# Substitutions in a minibinder against a Chloroflexota response regulator

A tryptophan on one of the target's helices offers a broad aromatic face, with alanines and arginines nearby. The target is a response regulator from Chloroflexota, and the binder is a 93-residue miniprotein. Nothing here is measured in a lab: structures and outcomes alike come from prediction.

Target: MMQAPKVLIIDDSTTACLYMAQALEKVGYQVITATDGREGMAKIFQEQPHCLILDVLLPGMNGFALCRQLRAQDSLRNLPIIMVSTKNTHADQAWGLRQGANRYLPKPFTEEVLVHTVEEVLPGYMPRHR

Starting binder: MFEELEKEFDESIFERELRTKNGGILRIRALYNEEEGEYYLFIYYLDPDGKEIIFKKARSDLFDEDEAEEYAEVIEELLENPDEKSFKKVFPN

Predicted structure:
């Protein structure tokens, strides 16, 4: 069984999780999902994903704050984080990057853009021979 | 009038004011709506000729008080040296 990079998606929308998971699984990633910040945090430590896709709008904990919390932990300082959000102004993007995200991806986005963005933050983790 | 737009809000949490490089005044206020439990950011711009432009942005569903203040700092950084492009990026149509 091939060992593929593991991507955790934290998004309270089941539809969004399904859309993103299907797109990434099609190209060979392992995908796990969480629908709130507490479940997401638990899964980060339990599953040790190689990349995090983090929705800004989460019940009980906003995604900017979660990103900041993750970056404060030494073991997670280098975890690639892609924030996704309908909050798409330049100020929103600058704020997300200031909190420690590697990329900020405005909704809506295509499957191709999502896959490309994940590939950009994970080139050394993909199970490929090039 | 700024106060009419803010009538449904409790008290201002903070207010920040910046003189823009072209001689205008940018004011950012964080307001709390107790009924909704949400913070709002209101952005006001007075150009050098005294023309008032009001731009409101609801960020309250994302921020506590400290985060709203830090986000206002990002807005101020983006507008420290304003030109037409930077205004359009911060204040989309």
């Amino acid at each position: 069984m091939m060992q593929a990079p593991k991507v955790l998606i934290i998004d309270d929308s089941t539809t969004a999780c399904l859309y993103m998971a299907q797109a990434l699984e099609k190209v060979g990633y392992q995908v796990i999902t969480a629908t709130d910040g507490r479940e997401g945090m638990a899964k980060i430590f339990q599953e040790q994903p190689h990349c995090l896709i983090l929705d800004v709008l989460l019940p009980g904990m906003n995604g900017f704050a979660l990103c900041r919390q993750l970056r404060a932990q030494d073991s997670l300082r280098n975890l690639p984080i892609i924030m996704v959000s309908t909050k798409n102004t330049h100020a929103d993007q600058a704020w997300g990057l200031r909190q420690g995200a590697n990329r900020y991806l405005p909704k809506p986005f295509t499957e191709e853009v999502l896959v490309h963005t994940v590939e950009e933050v994970l080139p050394g983790y993909m199970p490929r021979h090039r | 009038m700024f106060e009419e737009l803010e009538k449904e809000f409790d008290e201002s949490i903070f207010e920040r004011e910046l003189r823009t490089k072209n001689g205008g005044i940018l004011r950012i206020r964080a307001l709390y709506n107790e009924e909704e439990g949400e913070y709002y950011l209101f952005i006001y711009y007075l150009d050098p000729d005294g023309k008032e432009i009001i731009f409101k942005k609801a960020r309250s569903d994302l921020f506590d008080e400290d985060e709203a203040e830090e986000y206002a700092e990002v807005i101020e950084e983006l507008l420290e040296n304003p030109d037409e492009k930077s205004f359009k990026k911060v204040f989309p149509n």

The binder initially lays its second helix across target Ala91, Ala94, Trp95 and Arg98, while the preceding loop reaches Asn62, Phe64 and Lys87. Each round alters the template, meaning the best design so far. All substitutions are in the binder.

## Round 1: Glu52Ile

Glu52, on the fourth strand, has no lasting contact with the target. With isoleucine the design ranks worse, and no reliable binding arrangement emerges. Interface contacts do not explain this.

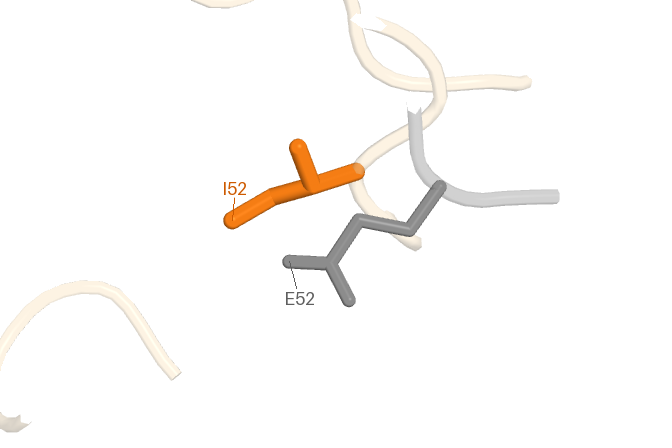
Glu52Ile, with no target residue close enough to draw; close-ups show the old side chain in gray, the new in orange and target residues in blue. Only one of the repeated predictions is pictured each time, with dashes for its possible hydrogen bonds; the description keeps to bonds found in a majority of the models.

## Round 2: Lys88Arg

Lys88, in the third helix, also makes no regular target contact. The predicted effect is negative. Although the charge is preserved, the binder's placement becomes uncertain, for no evident reason.

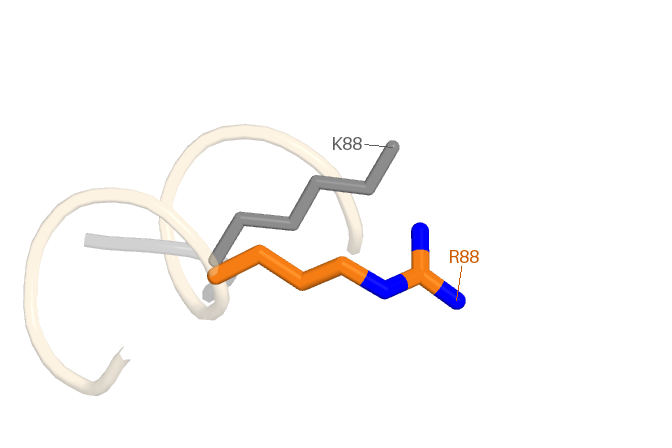
Lys88Arg, with no target residue near enough to show.

## Round 3: Tyr71Phe

Tyr71, in the second helix, rests against target Ala91 and Trp95 and hydrogen-bonds to Asp92. Phenylalanine comes out behind in the prediction, without a dependable pose. The missing hydroxyl may matter in this template, where it can reach Asp92.

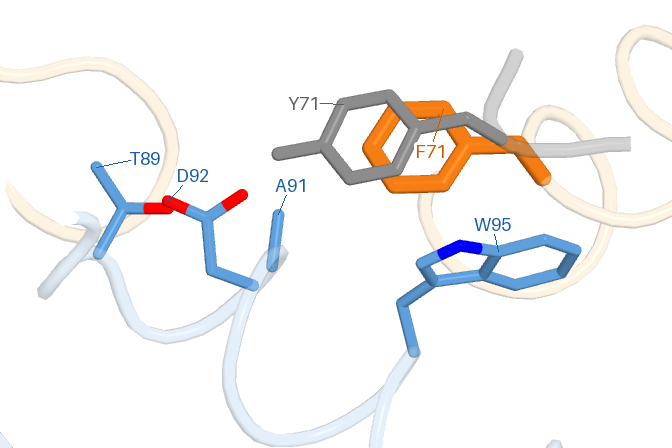
Tyr71Phe with target Thr89, Ala91, Asp92 and Trp95.

## Round 4: Ile75Lys

Ile75, in the second helix, only grazes target Ala91. The modelled interface deteriorates, and docking becomes uncertain. Isoleucine may support the binder's own packing, a job that a charged chain would do poorly.

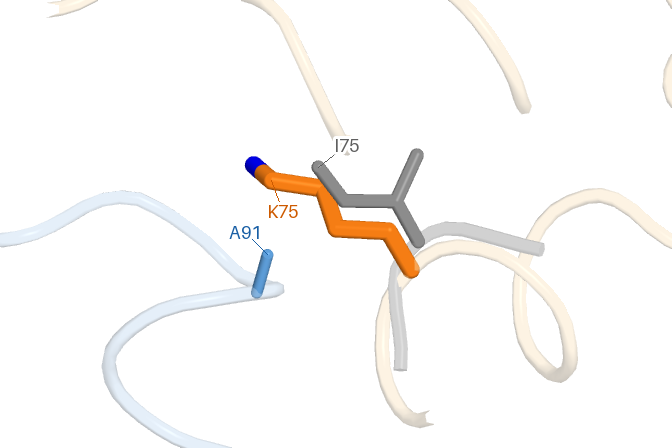
Ile75Lys beside target Ala91.

## Round 5: Phe63Glu

Phe63, in the loop before the second helix, leans on target Trp95. The variant ranks better and becomes the template.

Glu63 forms a salt bridge with target Arg68, and the interface rearranges. Binder Leu62 moves onto Trp95, giving up target Leu57 and its backbone hydrogen bond to Asn62. Binder Glu70 now lies against Arg98 and pairs with its charge, while binder Lys57 loses its salt bridge to Asp92. The gain plausibly comes from matching both arginines with acids while keeping the tryptophan covered.

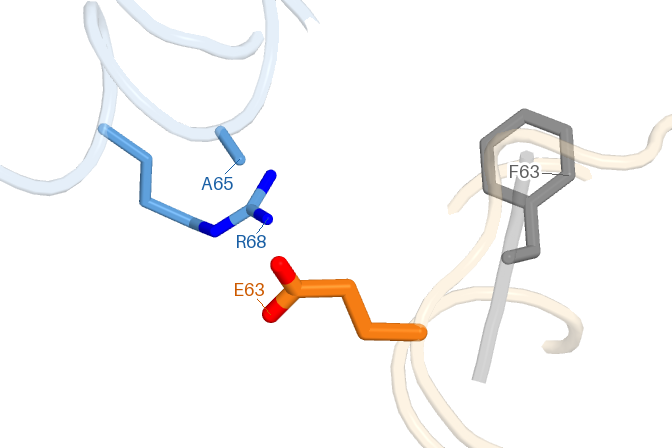
Phe63Glu with target Ala65 and Arg68, the old binder laid onto the new pose.

## Round 6: Glu67Leu

Glu67, in the second helix, lies along target Arg68 and forms a salt bridge with it. The predicted effect is strongly negative, and no convincing complex forms. A branched, nonpolar side chain may be poorly suited to this charged edge of the site.

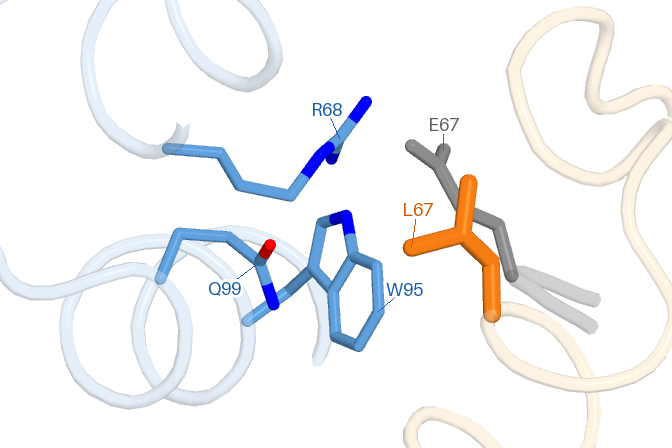
Glu67Leu with target Arg68, Trp95 and Gln99.

## Round 7: Ser60Met/Tyr71Phe

Loop residue Ser60 has no persistent target contact. Tyr71 still touches target Ala91 and Trp95, but no longer hydrogen-bonds to Asp92. The pair ranks far worse, with no trustworthy pose. This round cannot divide the loss between the substitutions.

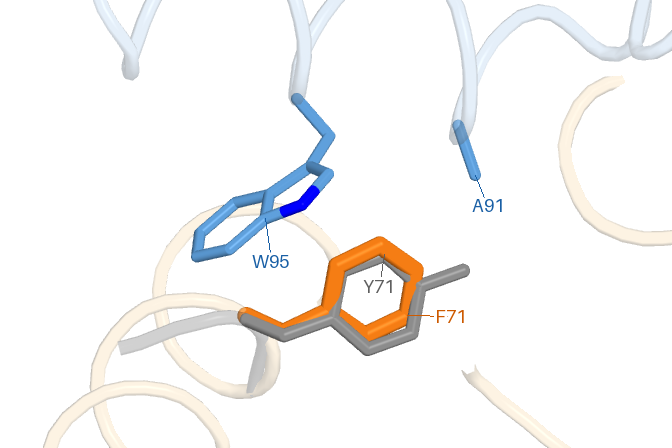
Tyr71Phe with target Ala91 and Trp95.

## Round 8: Ile75Phe

Ile75 remains at the fringe of target Ala91. Phenylalanine comes out far behind in the prediction, leaving the binder without a clear placement. Since both lysine and a large ring fail here, shape probably matters as well as hydrophobicity.

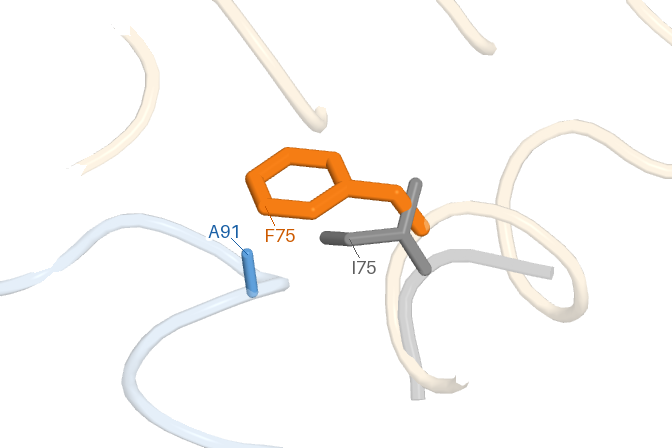
Ile75Phe next to target Ala91.

## Round 9: Tyr71Phe/Lys89Glu

Tyr71 sits against target Ala91 and Trp95. Lys89, in the third helix, touches target His90 and shares a backbone-to-backbone hydrogen bond with it. The design ranks about the same, so the template stays.

Both new residues keep these contacts. The hydroxyl at 71 appears dispensable in this combination, and a backbone bond can survive a reversal of side-chain charge. The contacts do not explain why Phe71 fares so differently alongside Met60.

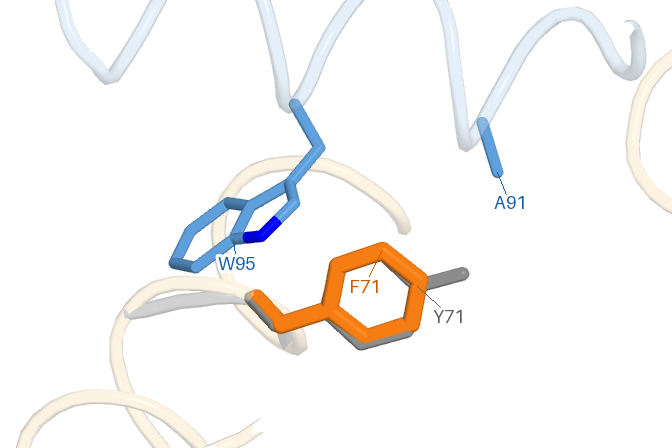
Tyr71Phe beside target Ala91 and Trp95.

## Round 10: Ile75Val/Leu78Gly

Ile75 brushes target Ala91, and Leu78, further along the second helix, covers Ala91 and Ala94. The modelled interface deteriorates sharply, and no pose is well supported. Both substitutions remove nonpolar bulk, and glycine also tends to loosen helices, so either could contribute.

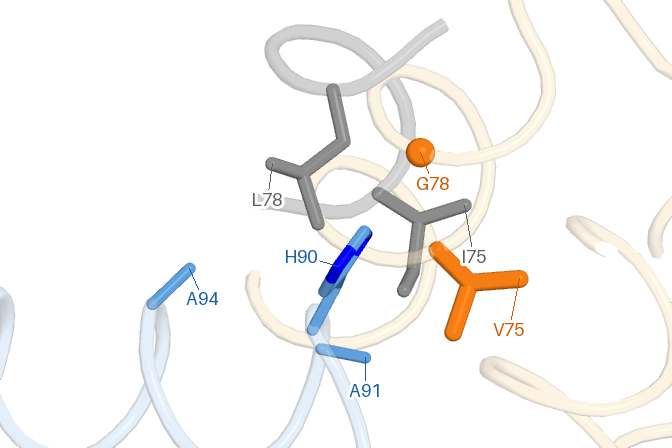
Leu78Gly and Ile75Val with target His90, Ala91 and Ala94.

## Round 11: Glu73Asp/Leu78Tyr

Glu73, in the second helix, forms a salt bridge with target Arg98, while Leu78 covers the two alanines. The result ranks far worse and lacks a credible docked structure. Aspartate may be too short, or tyrosine too bulky, but neither is tested alone.

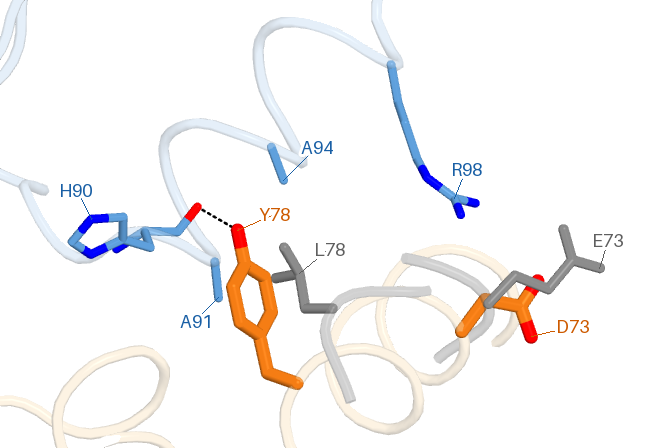
Leu78Tyr and Glu73Asp with target His90, Ala91, Ala94 and Arg98.

## Round 12: Lys89Glu/Pro92Gly

Lys89 meets target His90 through packing and a backbone bond, and Pro92, in the terminal loop, rests on target Thr89. This pair comes out ahead in the prediction, and both substitutions enter the template.

Glu89 keeps the His90 contacts, while Gly92 only skims Thr89. Binder Val90 gains backbone hydrogen bonds to target Thr89 and Ala91, although binder Glu63 loses its salt bridge to Arg68. Replacing a rigid proline may let the backbone settle closer, but the credit belongs to the pair.

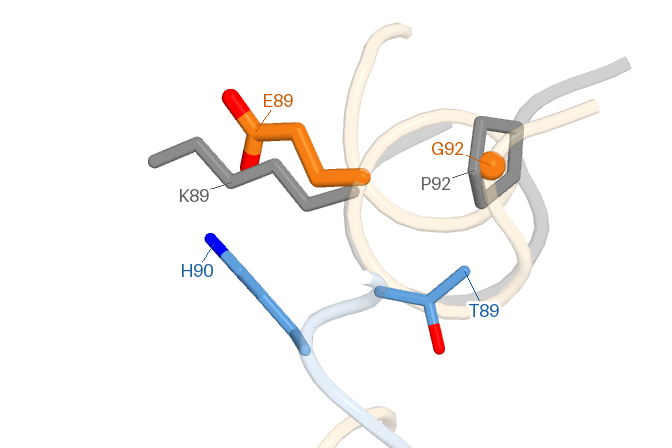
Lys89Glu and Pro92Gly with target Thr89 and His90.

## Round 13: Leu62Gly/Val90Gln

Loop residue Leu62 contacts target Trp95, and Val90, in the third helix, makes the newly gained backbone bonds. The predicted effect is strongly negative, with the binding geometry unresolved. Glycine may uncover the tryptophan, or glutamine may unsettle the helix that presents those bonds.

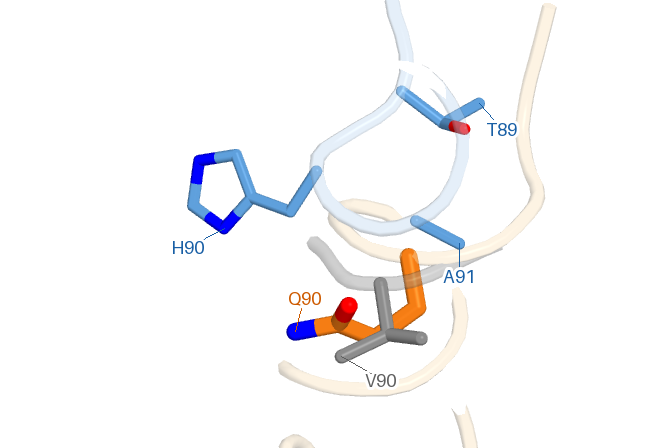
Val90Gln with target Thr89, His90 and Ala91.

## Round 14: Tyr71Val

Tyr71 continues to lie against target Ala91 and Trp95. Valine ranks far worse, and the binder finds no dependable position. Because phenylalanine can keep these contacts, an aromatic ring's reach and flat surface seem important.

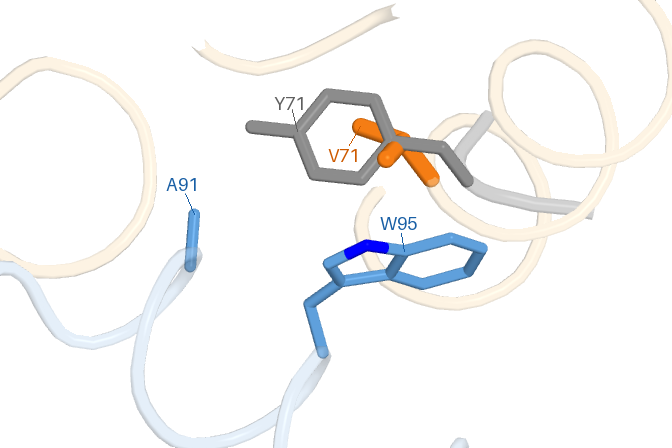
Tyr71Val with target Ala91 and Trp95, the variant laid onto the earlier design's pose.

## Round 15: Ser60Met

Ser60 still has no consistent partner on the target. With methionine, the modelled interface deteriorates.

Met60 reaches target Trp95, but binder Asp61 leaves Phe64, and binder Arg59 loses its salt bridge to Asp92 along with its like-charge approach to Lys87. The added packing apparently costs more in displaced neighbours than it returns.

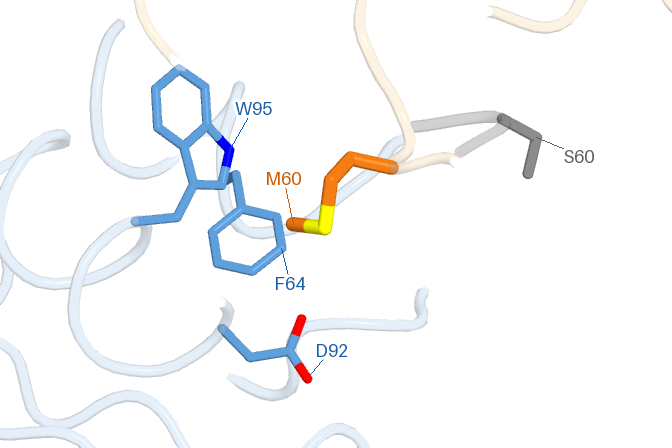
Ser60Met with target Phe64, Asp92 and Trp95, the old binder laid onto the new pose.

## Round 16: Glu73Gln/Val74Tyr

Glu73 pairs with target Arg98, and its helix neighbour Val74 nestles among Ala94, Trp95 and Arg98. The variant comes out far behind in the prediction, with no reliable complex. Lost charge, crowding by the ring, or both could be responsible.

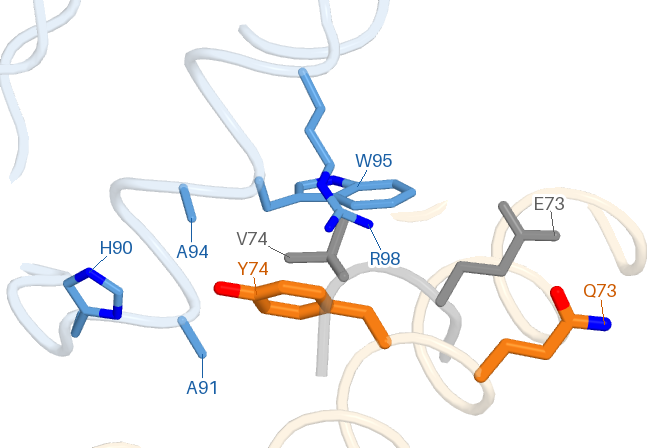
Val74Tyr and Glu73Gln with target His90, Ala91, Ala94, Trp95 and Arg98.

## Round 17: Glu67Arg

Glu67 now touches target Trp95 as well as Arg68, its salt-bridge partner. The predicted effect is positive, and arginine joins the template.

Arg67 lies against both residues despite sharing Arg68's charge, and binder Glu63 regains its salt bridge to Arg68. Arginine may suit the tryptophan's face while freeing Arg68 for Glu63. Together with the leucine result, this suggests that position 67 favors a long side chain with a charged tip of either sign.

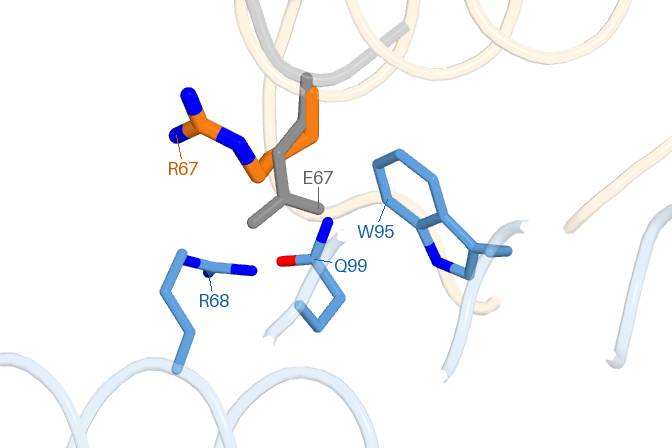
Glu67Arg with target Arg68, Trp95 and Gln99.

## The best design

The best design carries Phe63Glu/Glu67Arg/Lys89Glu/Pro92Gly. It ranks far better than the start, and its interface is predicted with confidence.

Final binder: MFEELEKEFDESIFERELRTKNGGILRIRALYNEEEGEYYLFIYYLDPDGKEIIFKKARSDLEDEDRAEEYAEVIEELLENPDEKSFKEVFGN

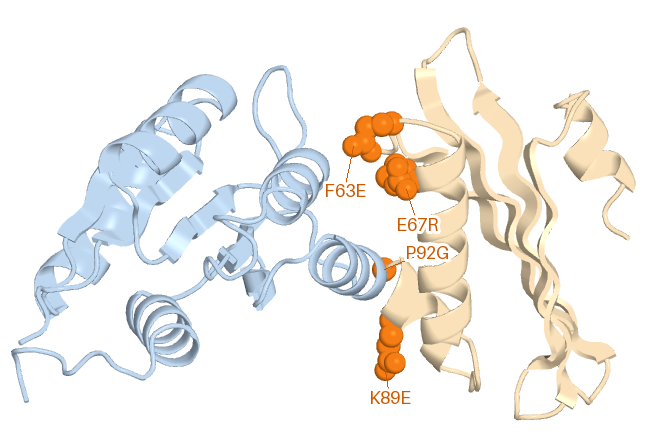
The whole final complex, with the target pale blue, the binder pale orange and side chains that differ from the start as orange spheres.

## What this target wants

The predictions favor surrounding target Trp95 with binder Leu62, Arg67, Glu70, Val74 and an aromatic ring at 71, most safely tyrosine. Compact aliphatic side chains, Val74 and Leu78, suit the patch formed by target Ala91 and Ala94, with Ile75 best kept alongside.

Around this centre, the models favor binder glutamates at 70, 73 and 77 for target Arg98, Glu63 for Arg68, and Arg59 for Asp92. Binder positions 89 and 90 hold target Thr89, His90 and Ala91 largely through the backbone, in a tail that does best with Glu89 and Gly92 together.

The predictions argue against leucine at 67, valine at 71, lysine or phenylalanine at 75, and methionine at 60. Resizing 74 or 78, altering Glu73, and replacing Leu62 or Val90 also look risky, though that evidence comes only from paired substitutions.